Nanobody replacements against a bacterial acyl carrier protein

The nanobody covers a mostly helical surface of bacterial acyl carrier protein, where acidic side chains surround exposed leucine, valine and methionine. All structures and effects here are computed, not measured: each outcome rests on how a predicted interface is rated.

Target: MSDNSIEEKVRSIIVDQLGVESDKVTADAKFIEDLGADSLDTVELVMAFEENFDIEVPDEEAEKLQSVADVVAYIEKVQG

Starting nanobody: EVQLVESGGGLVQPGGSLRLSCAASGRLSSFYVLAWYRQAPGKGRELVAGIAKKGRTAYADSVKGRFTISRDNAKNTLYLQMNSLRPEDTAVYYCVAKDRVPGGYDGPRGGFIYYWGQGTLVTVSS

This is the structural model for those sequences.
């Protein structure tokens, strides 16, 4: 399923980047509040998503990407 | 092999300024992320500031508006400009470079390797 592969890839990147357990990376989990990310971690996550999905995330859009669901929605929007 | 060497630390009065420098043996522009971390006595290491390969920056709330991270690719040097220094800024400051390990995002697991400098002491005291 194409939507499943985007979410799976997003979650994998987050697990690797933040060093969190995959069970904690739920759709509504917020990077800072729930997954323990700091401000640099969020910059790194956005950069990883840009590279892995071959997309560009402007700074104003990057500020809105606070959860797994936000990222998946953005990627689907710009690739759709 | 990557070597990072910090300089510019010292004793400064509250309200003063210091500029930390970090020289690298490898090309700084090739690293995924460059950062400054600090460790105050009796505390863990904490992020101060970071700059991504494409130039996006991040700052700890405690230093926002007072510190500026920058890099000069021609001089292959990372900087931290520290203004309006407070006694709470007293710490050993570390230059950090982050890069991908082989098999990173393209492998079965993402991953990063961290290179740390030896640290430079900043003391803010009246």
């Amino acid at each position: 399923m194409s939507d499943n592969s985007i979410e799976e890839k997003v979650r994998s990147i987050i697990v690797d980047q933040l060093g969190v357990e995959s069970d904690k990376v739920t759709a509504d989990a917020k990077f800072i509040e729930d997954l323990g990310a700091d401000s640099l971690d969020t910059v790194e996550l956005v950069m990883a998503f840009e590279e892995n999905f071959d997309i560009e995330v402007p700074d104003e859009e990057a500020e809105k990407l606070q959860s797994v669901a936000d990222v998946v929605a953005y990627i689907e929007k710009v690739q759709g | 092999e990557v070597q990072l060497v910090e300089s510019g630390g010292g004793l400064v009065q509250p309200g003063g300024s210091l500029r930390l420098s970090c020289a690298a043996s490898g090309r700084l522009s090739s690293f995924y992320v460059l950062a400054w971390y600090r460790q105050a006595p009796g505390k863990g290491r904490e992020l101060v500031a970071g700059i991504a390969k494409k130039g996006r920056t991040a700052y700890a709330d405690s230093v926002k508006g007072r510190f500026t991270i920058s890099r000069d690719n021609a001089k292959n040097t990372l900087y931290l400009q520290m203004n309006s220094l407070r006694p709470e800024d007293t710490a050993v400051y570390y230059c950090v470079a982050k890069d991908r390990v082989p098999g990173g995002y393209d492998g079965p697991r993402g991953g990063f390797i961290y290179y740390w400098g030896q640290g430079t002491l900043v003391t803010v005291s009246s």

Numbering is sequential along each chain, not by antibody convention. Each step makes replacements in the parent sequence, the best nanobody so far.

1. Problem: K54D reverses the charge of CDR2's Lys54, which forms a salt bridge with target Glu50. Would the variant outcompete the parent sequence? Solution: Plausibly not; they are predicted to be evenly matched, and the parent stays. Asp54 touches target Met47 but lies near the like charge of Glu50. New packing by binder Tyr105 against target Ile13 and Gln17 may compensate.

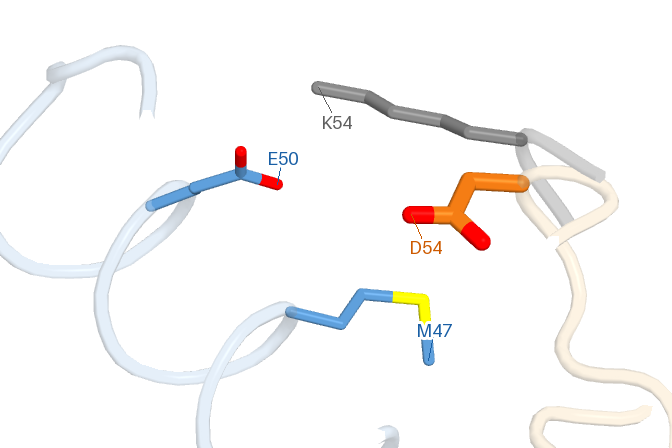
K54D beside target Met47 and Glu50, with the old side chain gray, the new one orange and target residues blue. Here and below, any dashes link polar atoms that lie close in one sampled model; the text goes by what most predictions agree on, which may be fewer bonds.

2. Problem: A52T enlarges CDR2's Ala52, which rests against target Met47. Would this variant lose grip? Solution: No, its predicted grip tightens, and A52T is carried forward. Thr52 reaches target Val43 as well as Met47, and binder Lys53 also meets Met47. Threonine's short branch probably fills space over this hydrophobic patch.

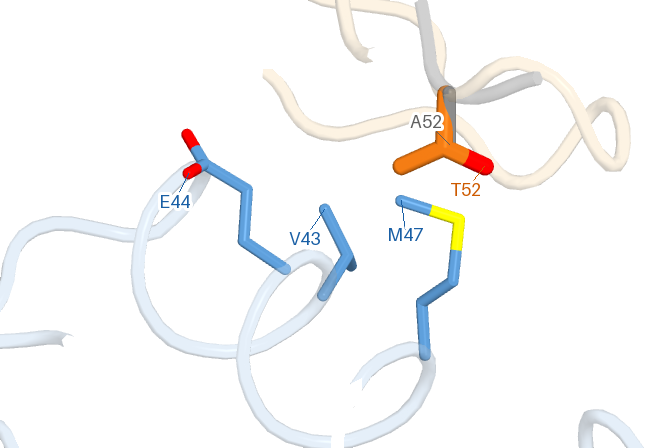
A52T with target Val43, Glu44 and Met47.

3. Problem: Binder Thr52 touches target Val43 and Met47, while CDR3's Asp99 has no consistent partner. What is the binding outcome of T52D with D99S? Solution: A large predicted reduction. No reliable pose emerges. Burying a carboxylate against hydrophobic residues may be costly, though the two replacements are not separated.

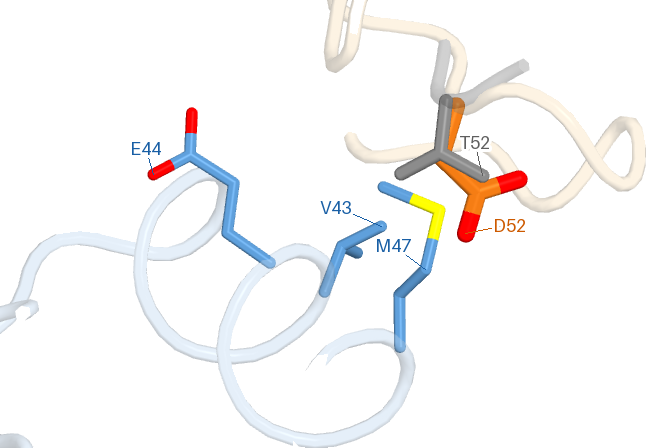
T52D with target Val43, Glu44 and Met47.

4. Problem: V33R replaces CDR1's Val33, which touches target Leu40 and Glu44, while T52D replaces the threonine over target Val43 and Met47. Would this variant outcompete the parent sequence? Solution: No, it is predicted to lose heavily. Its placement is uncertain, but both charged side chains may fit poorly where small neutral ones sit.

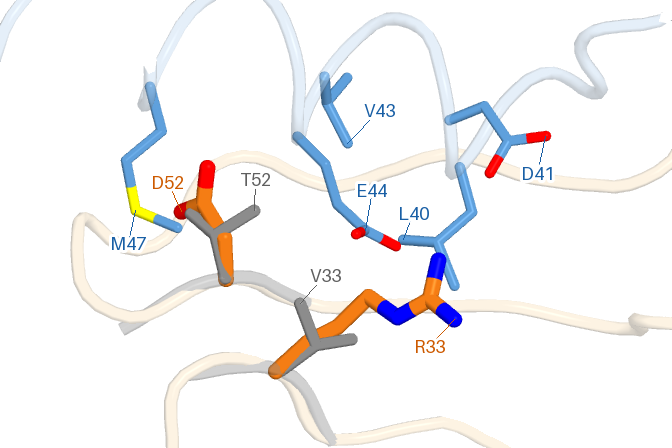
V33R and T52D laid onto the earlier pose, with target Leu40, Val43, Glu44 and Met47.

5. Problem: T52D and K54D alter two binder residues touching target Met47; Thr52 also meets target Val43, and Lys54 pairs with target Glu50. Would the grip loosen? Solution: Yes, greatly, in the prediction, and no dependable pose remains. Since K54D alone is tolerated in step 1, Asp52 is the likelier cause.

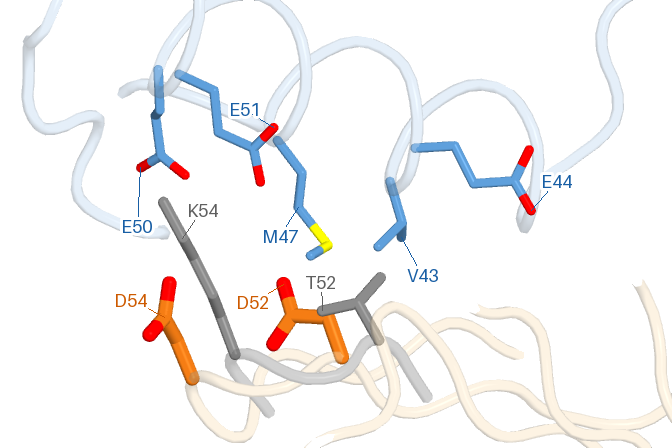
T52D and K54D with target Val43, Met47 and Glu50.

6. Problem: CDR2's Gly50 grazes target Leu40, and CDR3's Gly110 grazes target Asp16. What do G50N and G110L do to binding? Solution: A large reduction is predicted, with no trustworthy contacts to inspect. Either added side chain might crowd the interface or restrict a backbone shape that glycine allows.

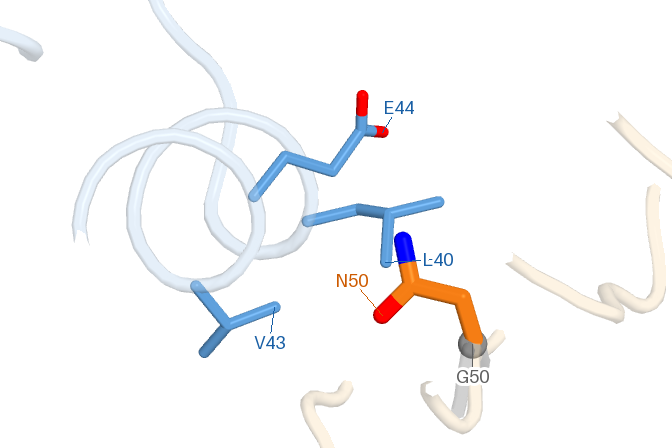
G50N laid onto the earlier pose, with target Leu40, Val43 and Glu44.

7. Problem: R56I removes a CDR2 arginine that lies against target Val43, forms salt bridges with Glu50 and Asp59, and hydrogen-bonds to the Val57 backbone. Would the variant outcompete the parent sequence? Solution: No, it is expected to lose by far. The pose becomes uncertain. Isoleucine can make none of those polar bonds, suggesting that Arg56 is an anchor.

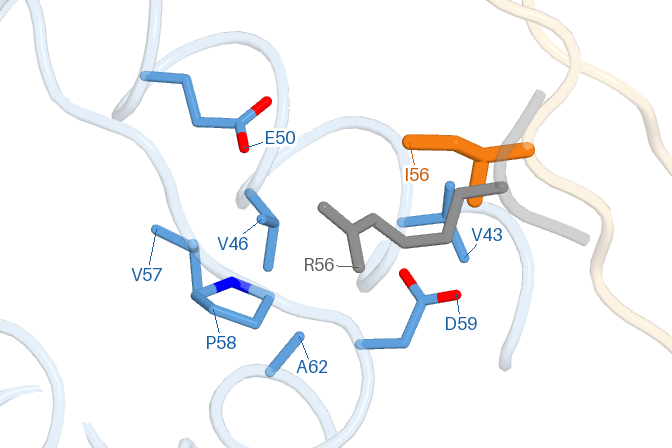
R56I with target Val43, Glu50, Val57 and Asp59.

8. Problem: A58V enlarges a CDR2 alanine touching target Ser39, Leu40 and Val43, while G107A replaces a CDR3 glycine brushing target Asp16. Would this variant lose grip? Solution: Yes, its modelled grip loosens. Val58 keeps target Leu40 and Val43 but loses Ser39, and Ala107 finds no lasting partner. Added bulk at either site may disturb the fit.

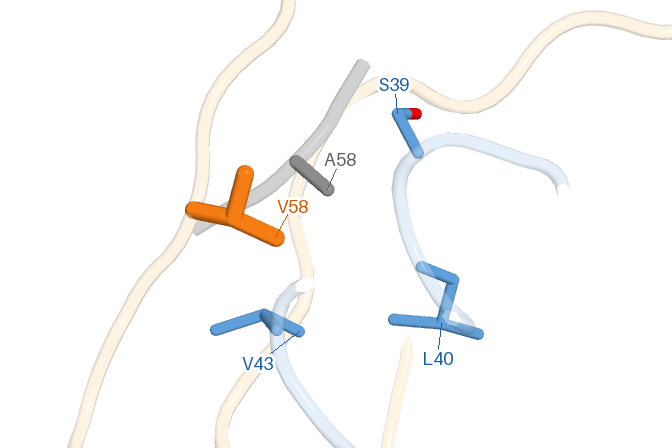
A58V with target Ser39, Leu40 and Val43.

9. Problem: Binder Val33 contacts target Leu40 and Glu44, while CDR2's Thr57 skims target Val43. What is the binding outcome of V33A with T57I? Solution: A predicted improvement, and both join the parent sequence. Ala33 keeps only Glu44, and Ile57 still skims Val43. Target Glu44 gains packing from binder Thr52 and a hydrogen bond to its backbone from binder Tyr32. Binder Arg100 trades target Glu51 for Gln17, and binder Ala58 leaves target Leu40. The pair may let the loops settle around Glu44.

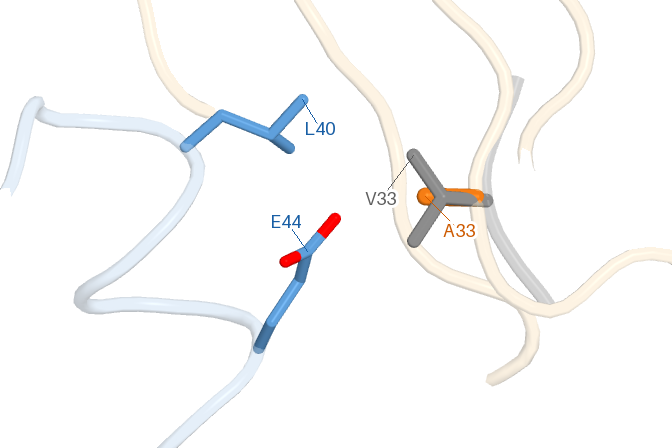
V33A with target Leu40 and Glu44.

10. Problem: S30D in CDR1 and V101A in CDR3 replace residues without persistent target contacts. Would the variant outcompete the parent sequence? Solution: Yes, the prediction says it plausibly would, and both are kept. Neither new residue engages the target steadily, but binder Arg109 now touches target Leu18 and hydrogen-bonds to the backbones of Leu18 and Gly36. The benefit may be indirect, through loop shape.

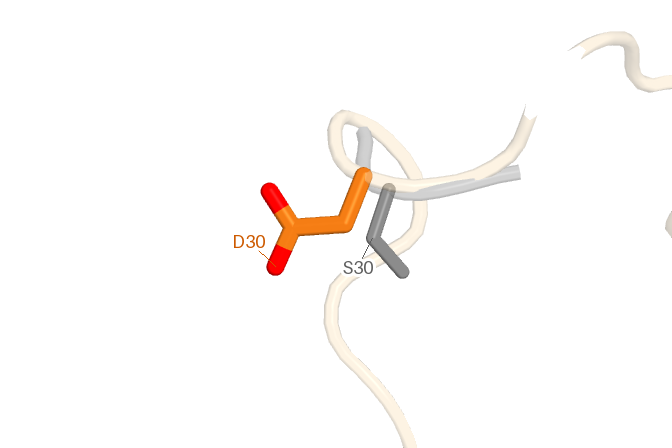
S30D, with no target residue near enough to draw.

11. Problem: Binder Tyr32 hydrogen-bonds to target Gln17 and the Glu44 backbone and leans on Glu44 and Met47; CDR3's Phe112 grazes target Gln17 and Glu44. Would Y32W with F112Y cost grip? Solution: Yes, the predicted grip loosens. Trp32 bonds to target Glu44 and adds Ala48 to its packing, while Tyr112 bonds to Gln17. However, binder Arg100 leaves target Asp16 and Gln17 for Glu51, and binder Arg109 loses its bond to target Leu18. These losses may outweigh the gains.

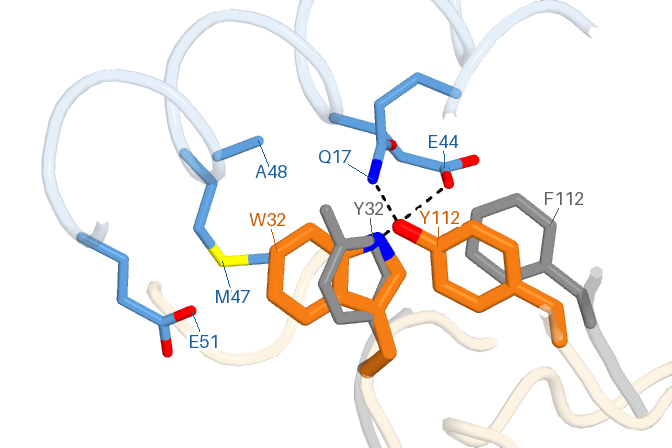
Y32W and F112Y with target Gln17, Glu44, Met47 and Ala48.

12. Problem: CDR3's Arg100 forms a salt bridge with target Asp16 and a hydrogen bond with Gln17. What does R100L do to binding? Solution: A large reduction is computed. Leu100 holds no stable contact, and binder Arg109 loses its packing against target Leu18 and its bond to Gly36. Arginine's polar bonds probably help hold the loop in place.

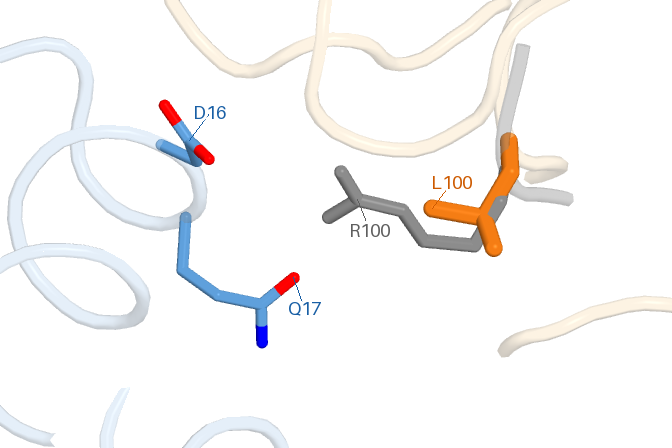
R100L with target Asp16 and Gln17.

13. Problem: Y32N removes the tyrosine contacting target Gln17, Glu44 and Met47, and K54M removes the lysine contacting target Met47 and Glu50. Would this variant outcompete the parent sequence? Solution: No, it is predicted to fall far behind. Asn32 bonds only to Glu44, and Met54 keeps only Met47. Despite new packing elsewhere, binder Tyr59, Arg100 and Arg109 lose polar contacts. Given step 1, the missing ring may matter more than the missing charge.

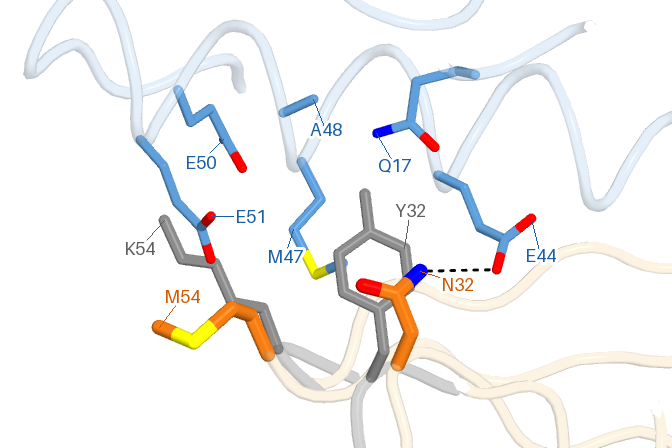
Y32N and K54M with target Gln17, Glu44, Met47 and Glu50.

14. Problem: A33F and K98N replace Ala33 and CDR3's Lys98, both against target Glu44, the lysine forming a salt bridge. Would the variant lose grip? Solution: Yes, its computed grip loosens sharply. It cannot be placed with confidence. Crowding by phenylalanine, loss of the charge pair, or both could be responsible.

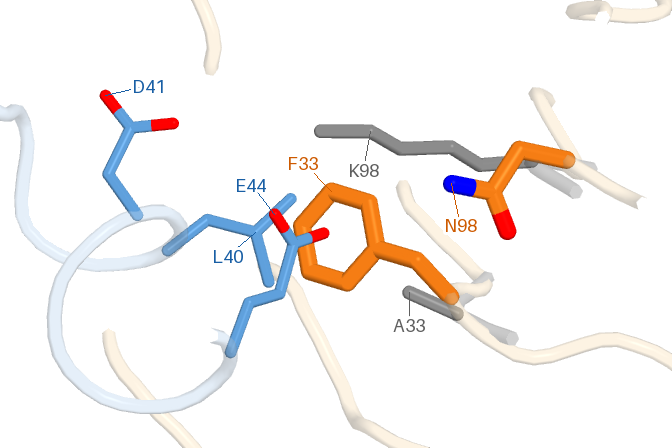
A33F and K98N laid onto the earlier pose, with target Leu40, Asp41 and Glu44.

15. Problem: Binder Thr52 touches target Val43, Glu44 and Met47, and binder Ala58 touches target Ser39 and Val43. What is the binding outcome of T52L with A58M? Solution: A large predicted reduction, without a settled pose. Both replacements are hydrophobic, but they may be too large for the space around Val43.

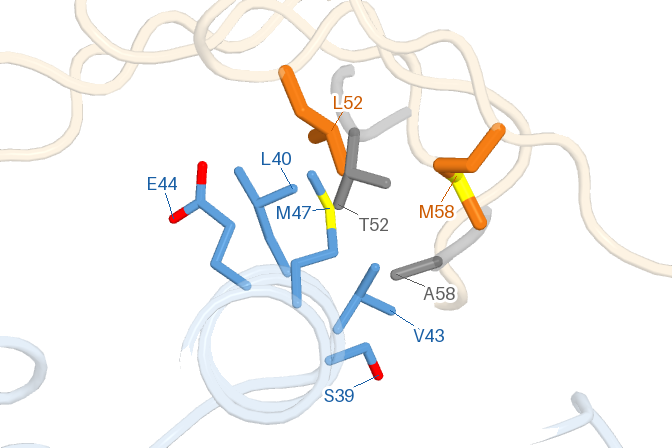
T52L and A58M with target Ser39, Val43, Glu44 and Met47.

16. Problem: In CDR2, I51L changes a residue brushing target Leu40, and K53W one resting on target Met47. Would the variant outcompete the parent sequence? Solution: No, it is predicted to lose by a wide margin. Leu51 still brushes Leu40, and Trp53 scarcely reaches Met47. Binder Arg56 gains target Met47, but binder Ala33 and Thr52 lose target Glu44, and Thr52 also loses Val43. The pair may shift the central packing.

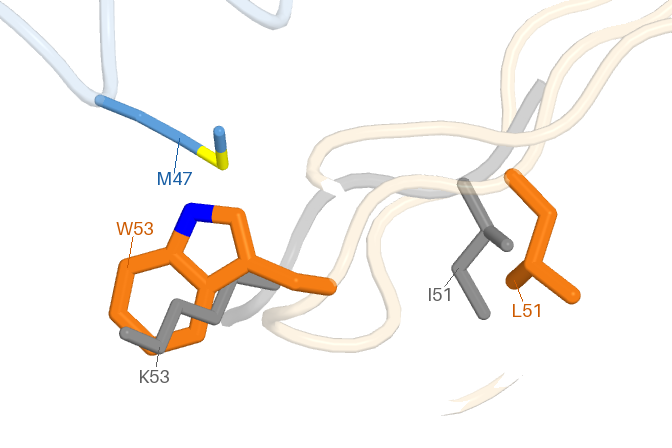
I51L and K53W with target Met47.

The best design carries S30D, V33A, A52T, T57I and V101A. It is predicted to bind far better than the start, with moderate confidence in its modelled interface.

Final nanobody: EVQLVESGGGLVQPGGSLRLSCAASGRLSDFYALAWYRQAPGKGRELVAGITKKGRIAYADSVKGRFTISRDNAKNTLYLQMNSLRPEDTAVYYCVAKDRAPGGYDGPRGGFIYYWGQGTLVTVSS

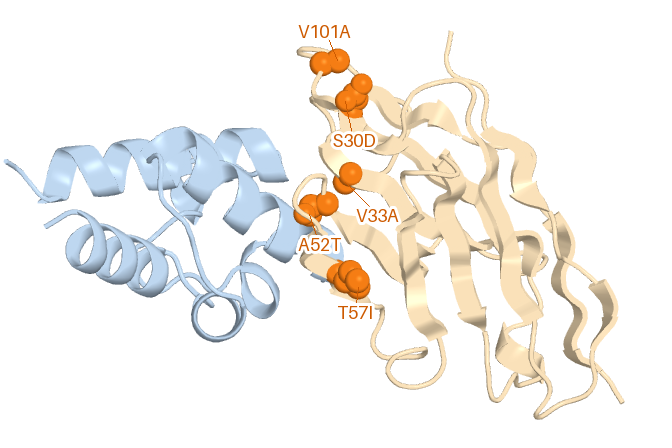
The final complex, with the target pale blue, the binder pale orange and side chains differing from the start as orange spheres.

For this target, the predictions favor compact side chains at the centre and positive ones around it. Binder Thr52 covers target Val43 and Met47, with small Ala33 and Ala58 alongside, while binder Tyr32 supplies both packing and hydrogen bonds. Binder Arg56 pairs with target Glu50 and Asp59, and binder Arg100 with target Asp16; single replacements support keeping both. Binder Lys98 and Arg109 pair with target Glu44 and Asp41, respectively, whereas the charge of binder Lys54 appears less essential. The predictions disfavor aspartate at binder position 52 and aliphatic residues at 56 or 100. On the weaker evidence of paired replacements, they also disfavor exchanging Tyr32, Lys53 or Lys98, or adding bulk at 33, 50, 52 or 58.